Q: The target is a bacterial N-acetyltransferase domain-containing protein: MEVLLQCKPFQDFSPFELYDNLRLRSDVFVMEQNCVFLDLDNKDQFCHHVLLYQNGVLEASARIVPPGVSYAEASIGRVVTSKVVRGTGLGKQLMQASIDHCQKLFGPGPIKIGAQVYARKFYENLGFEQAGDVYDEDGIDHIHMIRR

The starting antibody Fv, with heavy (HC) and light (LC) chains each numbered sequentially, is: VH: EVQLQQSGPELVQPGASVKISCKTSGYNFTYQFLHWVKQSHGKSLEWIGGIIILVDYPSYKQSFKDKATLTVDKSSSTAYMELNSLTSEDSAVYYCATWSQRYWGQGTLVTVSA VL: DILLTQSPAILSVSPGERVSFSCRASQSINNDLHWFQQRINGSPRLLIEYAKFAASGIPSRFSGSGSGTDFTLTINSVESEDIADYYCQQGEILRLTFGSGTKLEIK

Computed backbone of the complex, before any changes:
Amino acid sequence: MEVLLQCKPFQDFSPFELYDNLRLRSDVFVMEQNCVFLDLDNKDQFCHHVLLYQNGVLEASARIVPPGVSYAEASIGRVVTSKVVRGTGLGKQLMQASIDHCQKLFGPGPIKIGAQVYARKFYENLGFEQAGDVYDEDGIDHIHMIRR
Amino acid sequence: EVQLQQSGPELVQPGASVKISCKTSGYNFTYQFLHWVKQSHGKSLEWIGGIIILVDYPSYKQSFKDKATLTVDKSSSTAYMELNSLTSEDSAVYYCATWSQRYWGQGTLVTVSA
Amino acid sequence: DILLTQSPAILSVSPGERVSFSCRASQSINNDLHWFQQRINGSPRLLIEYAKFAASGIPSRFSGSGSGTDFTLTINSVESEDIADYYCQQGEILRLTFGSGTKLEIK
Repeated sequence: MEVLLQCKPFQDFSPFELYDNLRLRSDVFVMEQNCVFLDLDNKDQFCHHVLLYQNGVLEASARIVPPGVSYAEASIGRVVTSKVVRGTGLGKQLMQASIDHCQKLFGPGPIKIGAQVYARKFYENLGFEQAGDVYDEDGIDHIHMIRR
Repeated sequence: EVQLQQSGPELVQPGASVKISCKTSGYNFTYQFLHWVKQSHGKSLEWIGGIIILVDYPSYKQSFKDKATLTVDKSSSTAYMELNSLTSEDSAVYYCATWSQRYWGQGTLVTVSA
Repeated sequence: DILLTQSPAILSVSPGERVSFSCRASQSINNDLHWFQQRINGSPRLLIEYAKFAASGIPSRFSGSGSGTDFTLTINSVESEDIADYYCQQGEILRLTFGSGTKLEIK
């Protein structure tokens, strides 16, 4: 079993890599979670994308959002794992790689995320702390979280 | 070590333009966001705007939208702010700062003579 | 825009005294409130981030507290090098705003 983590800016995607990434997000957000929203929000073009392949298949993805795009802080969003890798610890590996690259790209500084409330504990275990009250986004309860 | 080095003081006439530089080092400039901040003498700090350098995409406070223009030169790791149609109200110290505001330039004094 | 109101405008204290700076936001900014020190002719220096966390290299005599709309910066034993202006700044929305500042004088 081989796991490959890559981090690349949007402009370095091949068309096939881009399609696979967007397909994975669509499979998870739309087909699995029934979340109807405009996933392609014109932020992907500013982002570095962290891609996790298992045995040559893209199974998890996140995007590193530069400071000034979503928040004044750097951010990590669009975190998805396929059913194949869910519960295996690879989601944590994806997020840790995303955090590490975020610091490498932008230097030391805080990371702010908008997390679904059900994932609060997962992000807490990665050093994020809740910042503020529950809010609604696209019909789903969210919290902002900060990692310092 | 991260450093932001700004251009020197400017003495300018009303109606003119001025272009302030902010040269950065110790960072990967391409992946940065830089803030620009105004401080009039004896007054608080006022955010002007900032720029996402990777895609050359500026954002401005509404009151500065027609006053300031933010640009970058990636090859020299330098950000610029141009102020147009200067009046005495534009006399201030202008700062650039990193996205987390842990590093600030030394400031550039702009004086608009009467 | 989020208005930050600082009070008082001037604090005049003796060395060794405890001093507190107040910052009030016009709406909730959760914990996204930061404190800066600016000495005469100096650039702003980040002291406290996210209401209560000291930035790297900041002396332990500086502390911050608060959330929502009411925030406090405290120096528990003022030293002469603390003569400066102190500003609060919100980062909850990208259009950053600063308070009007509090000048600390040592007598």

A: All structures and binding changes here are computed predictions, not lab measurements.

Q: LC Asn30 lies against target Ala131 and Gly132, and LC Gly91 grazes target Ala72 and Glu73. Is LC N30S + LC G91D positive, negative or null for predicted affinity?

A: Strongly negative, with no reliable placement on the target. Aspartate may be repelled by target Glu73, though neither mutation is tested alone.

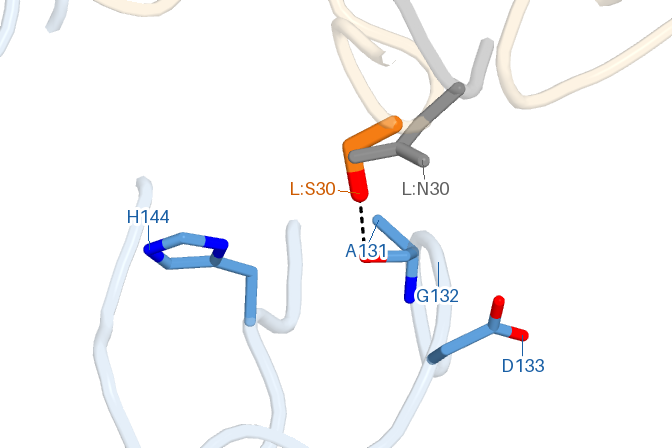
LC N30S near target Ala131 and Gly132, with the old side chain gray, the new one orange and the target blue. In every panel, a dashed line is a polar contact in that particular model; the description keeps to bonds found in a majority of the models.

Q: HC Val55 contacts target Phe46, and LC framework residue Glu49 skims target Arg148. How does predicted affinity change with HC V55L + LC N30E + LC E49P?

A: It falls sharply, and the docking is uncertain. Proline could distort the framework, or the new glutamate could sit poorly near target Asp133.

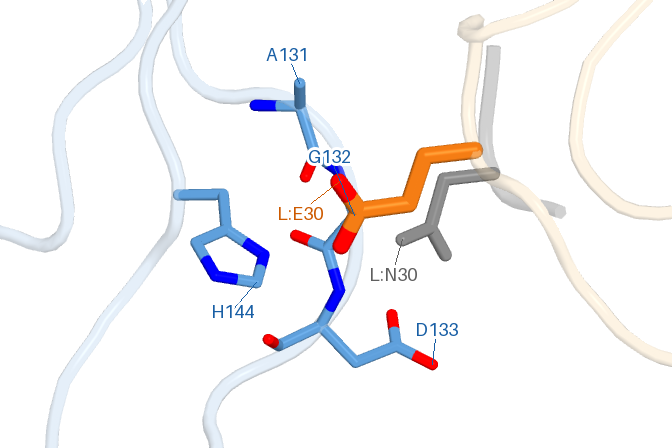
LC N30E overlaid on the template's pose, near target Ala131, Gly132 and Asp133.

Q: LC Ala55, in CDR-L2, has no lasting target contact. How does modelled binding shift, if at all, with LC A55M?

A: It shifts upward, and this variant becomes the template. Methionine makes no lasting contact either, but LC Glu49 now rests against target Arg148, so the benefit may be indirect.

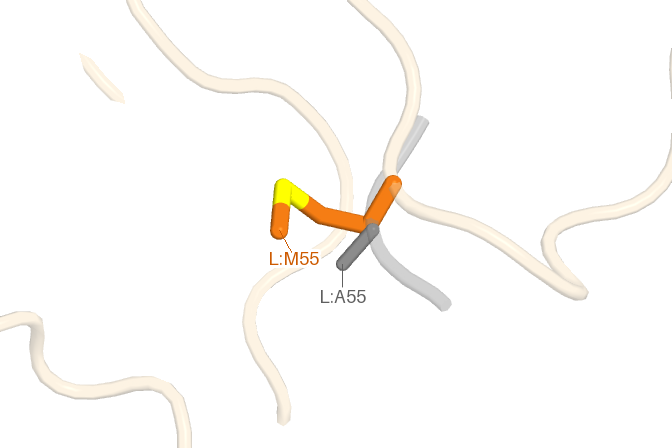
LC A55M, with no target residue close enough to draw.

Q: LC Asn31 just brushes target Ala131. Is LC N31T predicted to be favourable for binding?

A: It is about neutral, and the template stays. Threonine keeps the light touch. LC Glu92 loses its salt bridge to target Lys112, which suggests that bridge alone is dispensable.

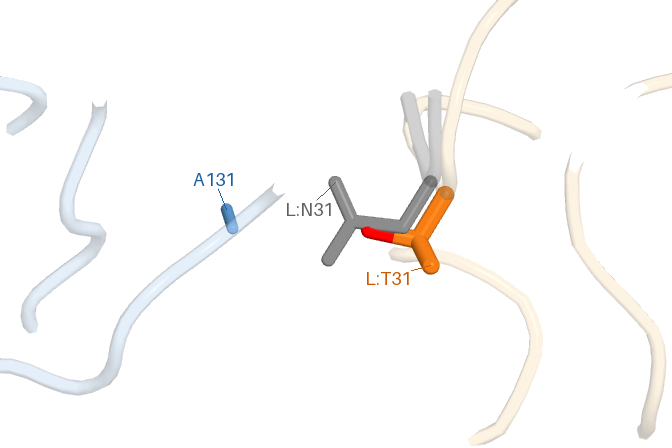
LC N31T beside target Ala131.

Q: HC Ile52 contacts target Val69, and LC Phe53 target Arg148. HC Trp99 nestles among target Pro67, Glu73, Ala74, Phe106, Gly109 and Pro110, hydrogen bonding to Phe106's backbone. Is predicted binding weaker or stronger with HC I52M + HC W99Y + LC F53Q?

A: Much weaker. The glutamine still meets target Arg148, but the methionine makes only glancing contacts. The tyrosine loses packing on target Ala74, Gly109 and Pro110, and bonds to Pro110's backbone instead. The binder moves, loosening HC Tyr31 from target Leu105 and HC Phe33 from target Pro67 and Gly68. The smaller ring at HC 99 is a plausible cause.

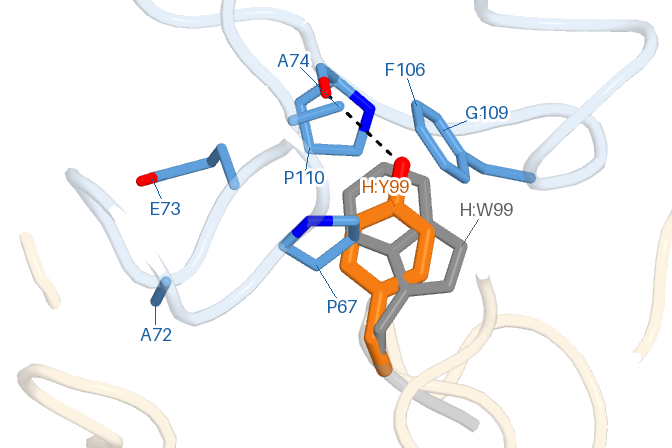
HC W99Y among target Pro67, Glu73, Phe106 and Pro110.

Q: LC Leu96 grazes target Ala72. How does LC L96I rate for predicted affinity?

A: Negative. Isoleucine loses that touch, and although HC Leu54 settles against target Phe46, LC Asp32 and Glu92 lose their salt bridges to target Lys112. Branching nearer the backbone may nudge the LC loops out of position.

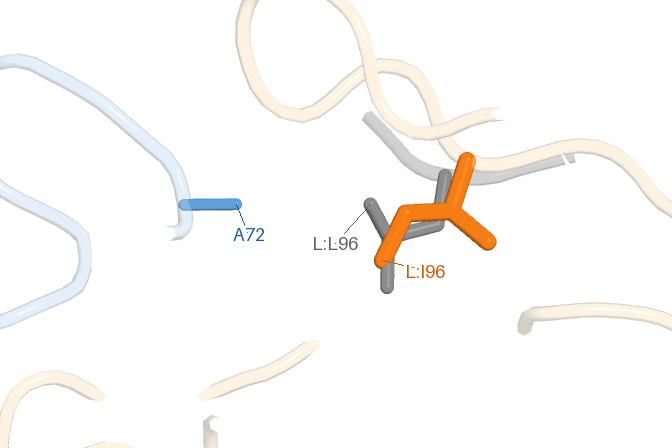
LC L96I beside target Ala72.

Q: HC Leu54 skims target Phe46, which HC Val55 contacts fully. LC Asp32 pairs with target Lys112 while close to the like-charged target Glu73. What happens to predicted affinity with HC L54G + HC V55A + LC D32P?

A: It drops steeply, leaving no trustworthy pose. The variant strips hydrophobic bulk from CDR-H2 and removes a salt-bridging charge, and either could matter.

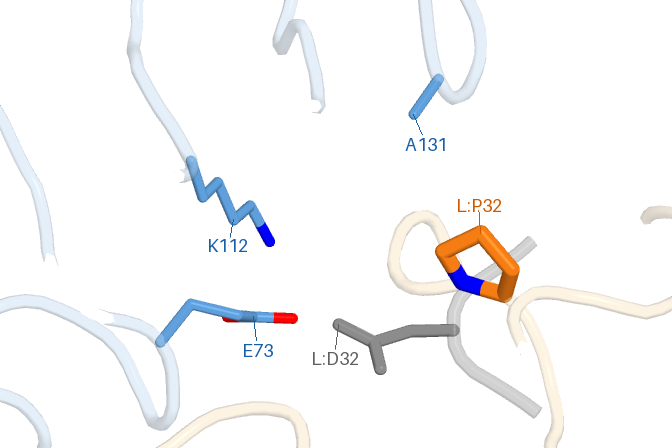
LC D32P near target Glu73, Lys112 and Ala131.

Q: HC Ser100 lightly touches target Pro108, Gly109 and Pro110. With HC Val55 still on target Phe46, which way does HC V55I + HC S100T shift modelled binding?

A: Upward, giving a new template. Each residue keeps its partners, and HC Ile52 gains contact with target Gly68. The added carbon on each side chain may improve the fit, but the credit cannot be divided.

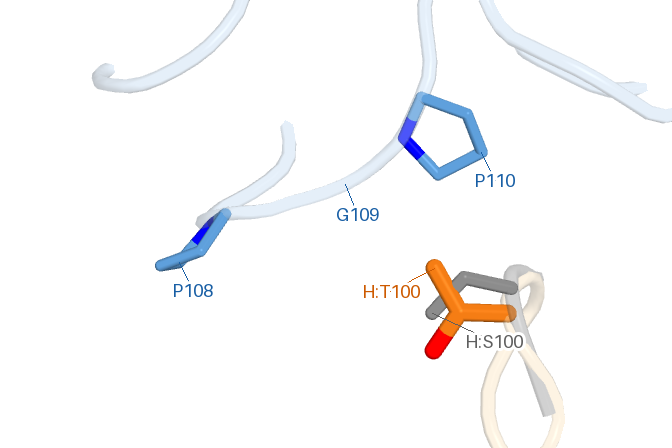
HC S100T alongside target Pro108, Gly109 and Pro110.

Q: HC Phe33 covers target Pro67 and Gly68, while LC Asn30 and Gly91 sit as before. Do the predictions favour HC F33L + LC N30R + LC G91L?

A: No, it is highly unfavourable, and no dependable complex emerges. Losing the flat ring could hurt, as could crowding from the larger LC side chains.

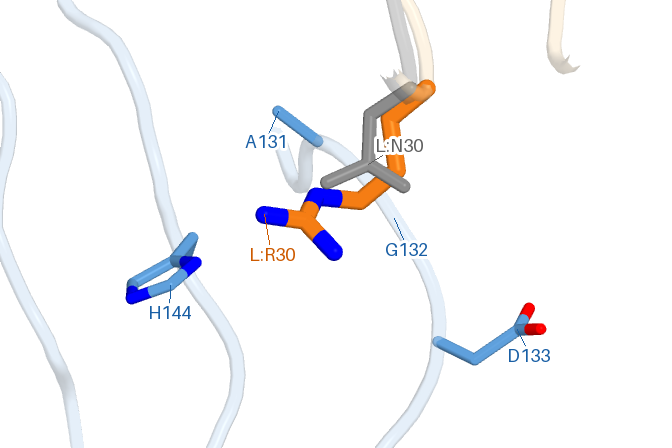
LC N30R overlaid on the template's pose, near target Ala131, Gly132 and Asp133.

Q: Take that ring over target Pro67 and Gly68 by itself. Is predicted binding weaker or stronger with HC F33Y?

A: Neither, so the template is unchanged. Tyrosine covers the same residues, suggesting that the ring does the work and the hydroxyl is tolerated.

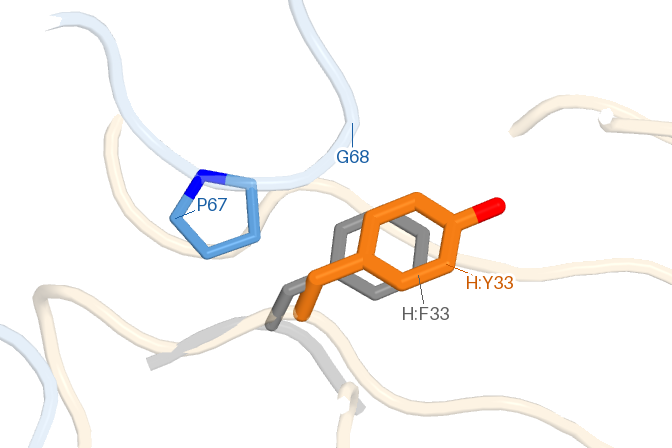
HC F33Y against target Pro67 and Gly68.

Q: HC Trp99, in CDR-H3, spans target Pro67 to Pro110 and bonds to target Phe106's backbone. How does HC W99G rate for predicted affinity?

A: Very negative, with no credible docking. This lone mutation points to tryptophan as an anchor: glycine offers neither its broad surface nor a side-chain hydrogen bond donor.

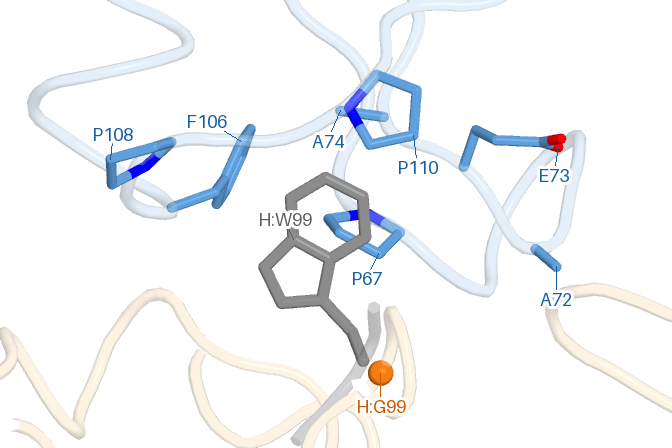
HC W99G overlaid on the template's pose, among target Pro67, Glu73, Phe106 and Pro110.

Q: LC Asn30 still rests on target Ala131 and Gly132. How does predicted affinity respond to LC N30F?

A: It falls. Phenylalanine keeps those partners, and LC Ile93 reaches target Tyr71. However, LC Tyr50 loses packing on target Glu73, LC Leu94 leaves target Ala72, and the LC Glu92 bridge to target Lys112 breaks. The bulky ring may displace neighbouring loops.

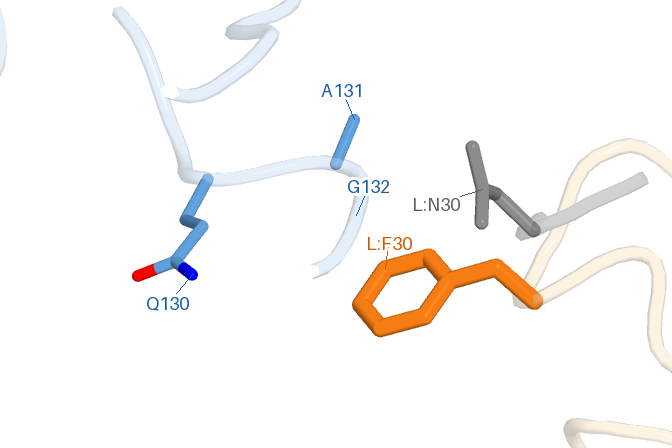
LC N30F near target Gln130, Ala131 and Gly132.

Q: HC Thr100 and Arg102 brush target Pro108 through Pro110, and LC Leu94 lies on target Gly68 and Ala72. Does modelled binding shift with HC T100G + HC R102K + LC L94G?

A: It shifts far downward, and the placement is unreliable. The glycines remove side chains and may make CDR-H3 and CDR-L3 too flexible.

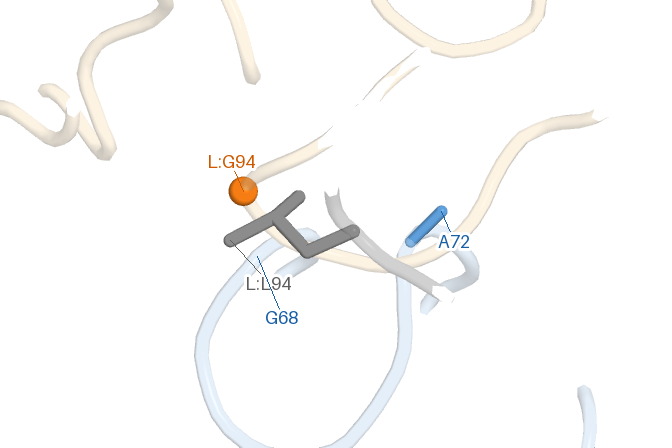
LC L94G overlaid on the template's pose, near target Gly68 and Ala72.

Q: HC Phe33 and Trp99 share target Pro67, and LC Gly91 skims target Ala72 and Glu73. Is HC F33M + HC W99F + LC G91L expected to favour binding?

A: No, it is strongly unfavourable, without a convincing pose. Phenylalanine lacks tryptophan's hydrogen bond donor, methionine has no ring, and leucine may not fit where glycine sits. Any of these could contribute.

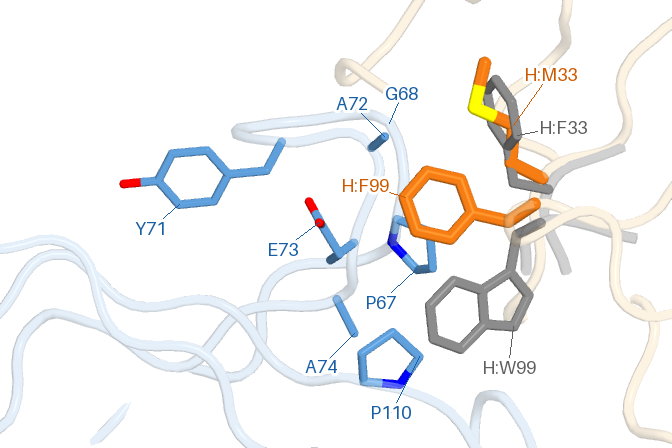
HC W99F + HC F33M overlaid on the template's pose, near target Pro67, Gly68, Glu73 and Pro110.

Q: HC Ile55 contacts target Phe46, LC Asn30 target Ala131 and Gly132, and LC Asp32 target Lys112. Is predicted binding weaker or stronger with HC I55M + LC N30D + LC D32T?

A: Much weaker. Methionine holds target Phe46, but the new aspartate keeps only target Gly132, threonine merely grazes target Lys112, and LC Leu94 leaves target Ala72. Losing the salt bridge may outweigh any relief from repulsion near target Glu73, though that mutation is not isolated.

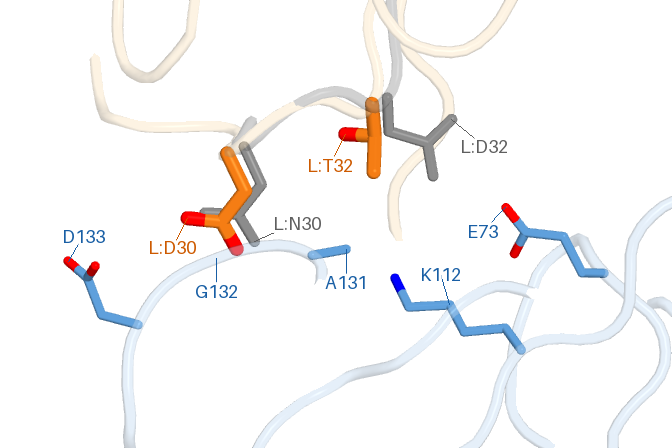
LC N30D + LC D32T near target Glu73, Lys112, Ala131 and Gly132.

Q: HC Phe33 lies on target Pro67 and Gly68, HC Ile52 on target Gly68 and Val69, and HC Ile55 on target Phe46. How does HC F33Y + HC I52V + HC I55L rate for predicted affinity?

A: Positive, and it becomes the template. Tyr33 keeps its partners, while HC Val52 switches to target Phe46, joining HC Leu55 and, newly, HC Tyr57. Since F33Y alone is about neutral, this hydrophobic cluster is the likelier explanation.

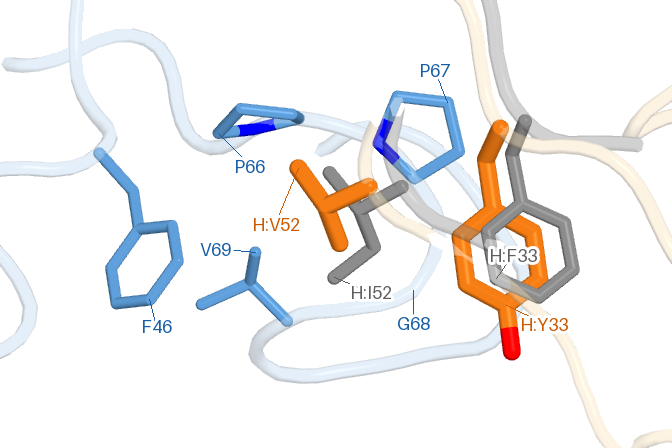
HC I52V + HC F33Y near target Phe46, Pro67, Gly68 and Val69.

Q: Which design is best overall?

A: That last variant, which has a confidently modelled interface and is predicted to bind far better than the start. Relative to the start, it carries HC F33Y + HC I52V + HC V55L + HC S100T + LC A55M.

Its sequence is: VH: EVQLQQSGPELVQPGASVKISCKTSGYNFTYQYLHWVKQSHGKSLEWIGGIVILLDYPSYKQSFKDKATLTVDKSSSTAYMELNSLTSEDSAVYYCATWTQRYWGQGTLVTVSA VL: DILLTQSPAILSVSPGERVSFSCRASQSINNDLHWFQQRINGSPRLLIEYAKFAMSGIPSRFSGSGSGTDFTLTINSVESEDIADYYCQQGEILRLTFGSGTKLEIK

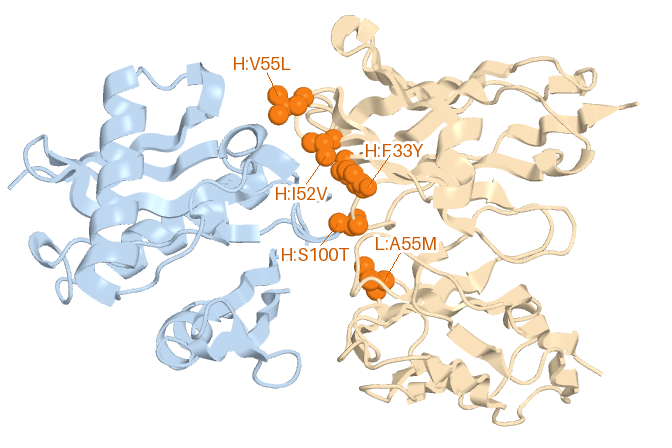
The final complex, with the target pale blue, the binder pale orange and side chains that differ from the start as orange spheres.

Q: What does this target want from a binder?

A: On the HC, the predictions favour tryptophan at 99, packed among target Pro67, Phe106 and Pro110 and bonded to Phe106's backbone. They favour an aromatic ring at 33 over target Pro67 and Gly68, and Val52, Leu55 and Tyr57 around target Phe46. HC Tyr31 covers target His48, Leu105 and Phe106, though it is never varied.

On the LC, they favour acidic residues facing the target's basic ones: Asp32 and Glu92 at target Lys112, and Glu49 at target Arg148, a salt bridge in the final design. LC Tyr50 hydrogen bonds to target Glu73 and joins LC Phe53 against target Arg148, while LC Leu94 covers target Gly68 and Ala72. Methionine at LC 55 appears to help from outside the interface.

They disfavour glycine at HC 99, phenylalanine at LC 30 and isoleucine at LC 96, each tested alone. Combinations that shrink HC Trp99, replace LC Asn30, Asp32 or Gly91, or put glycine or proline at the interface also fare poorly, though individual blame is uncertain.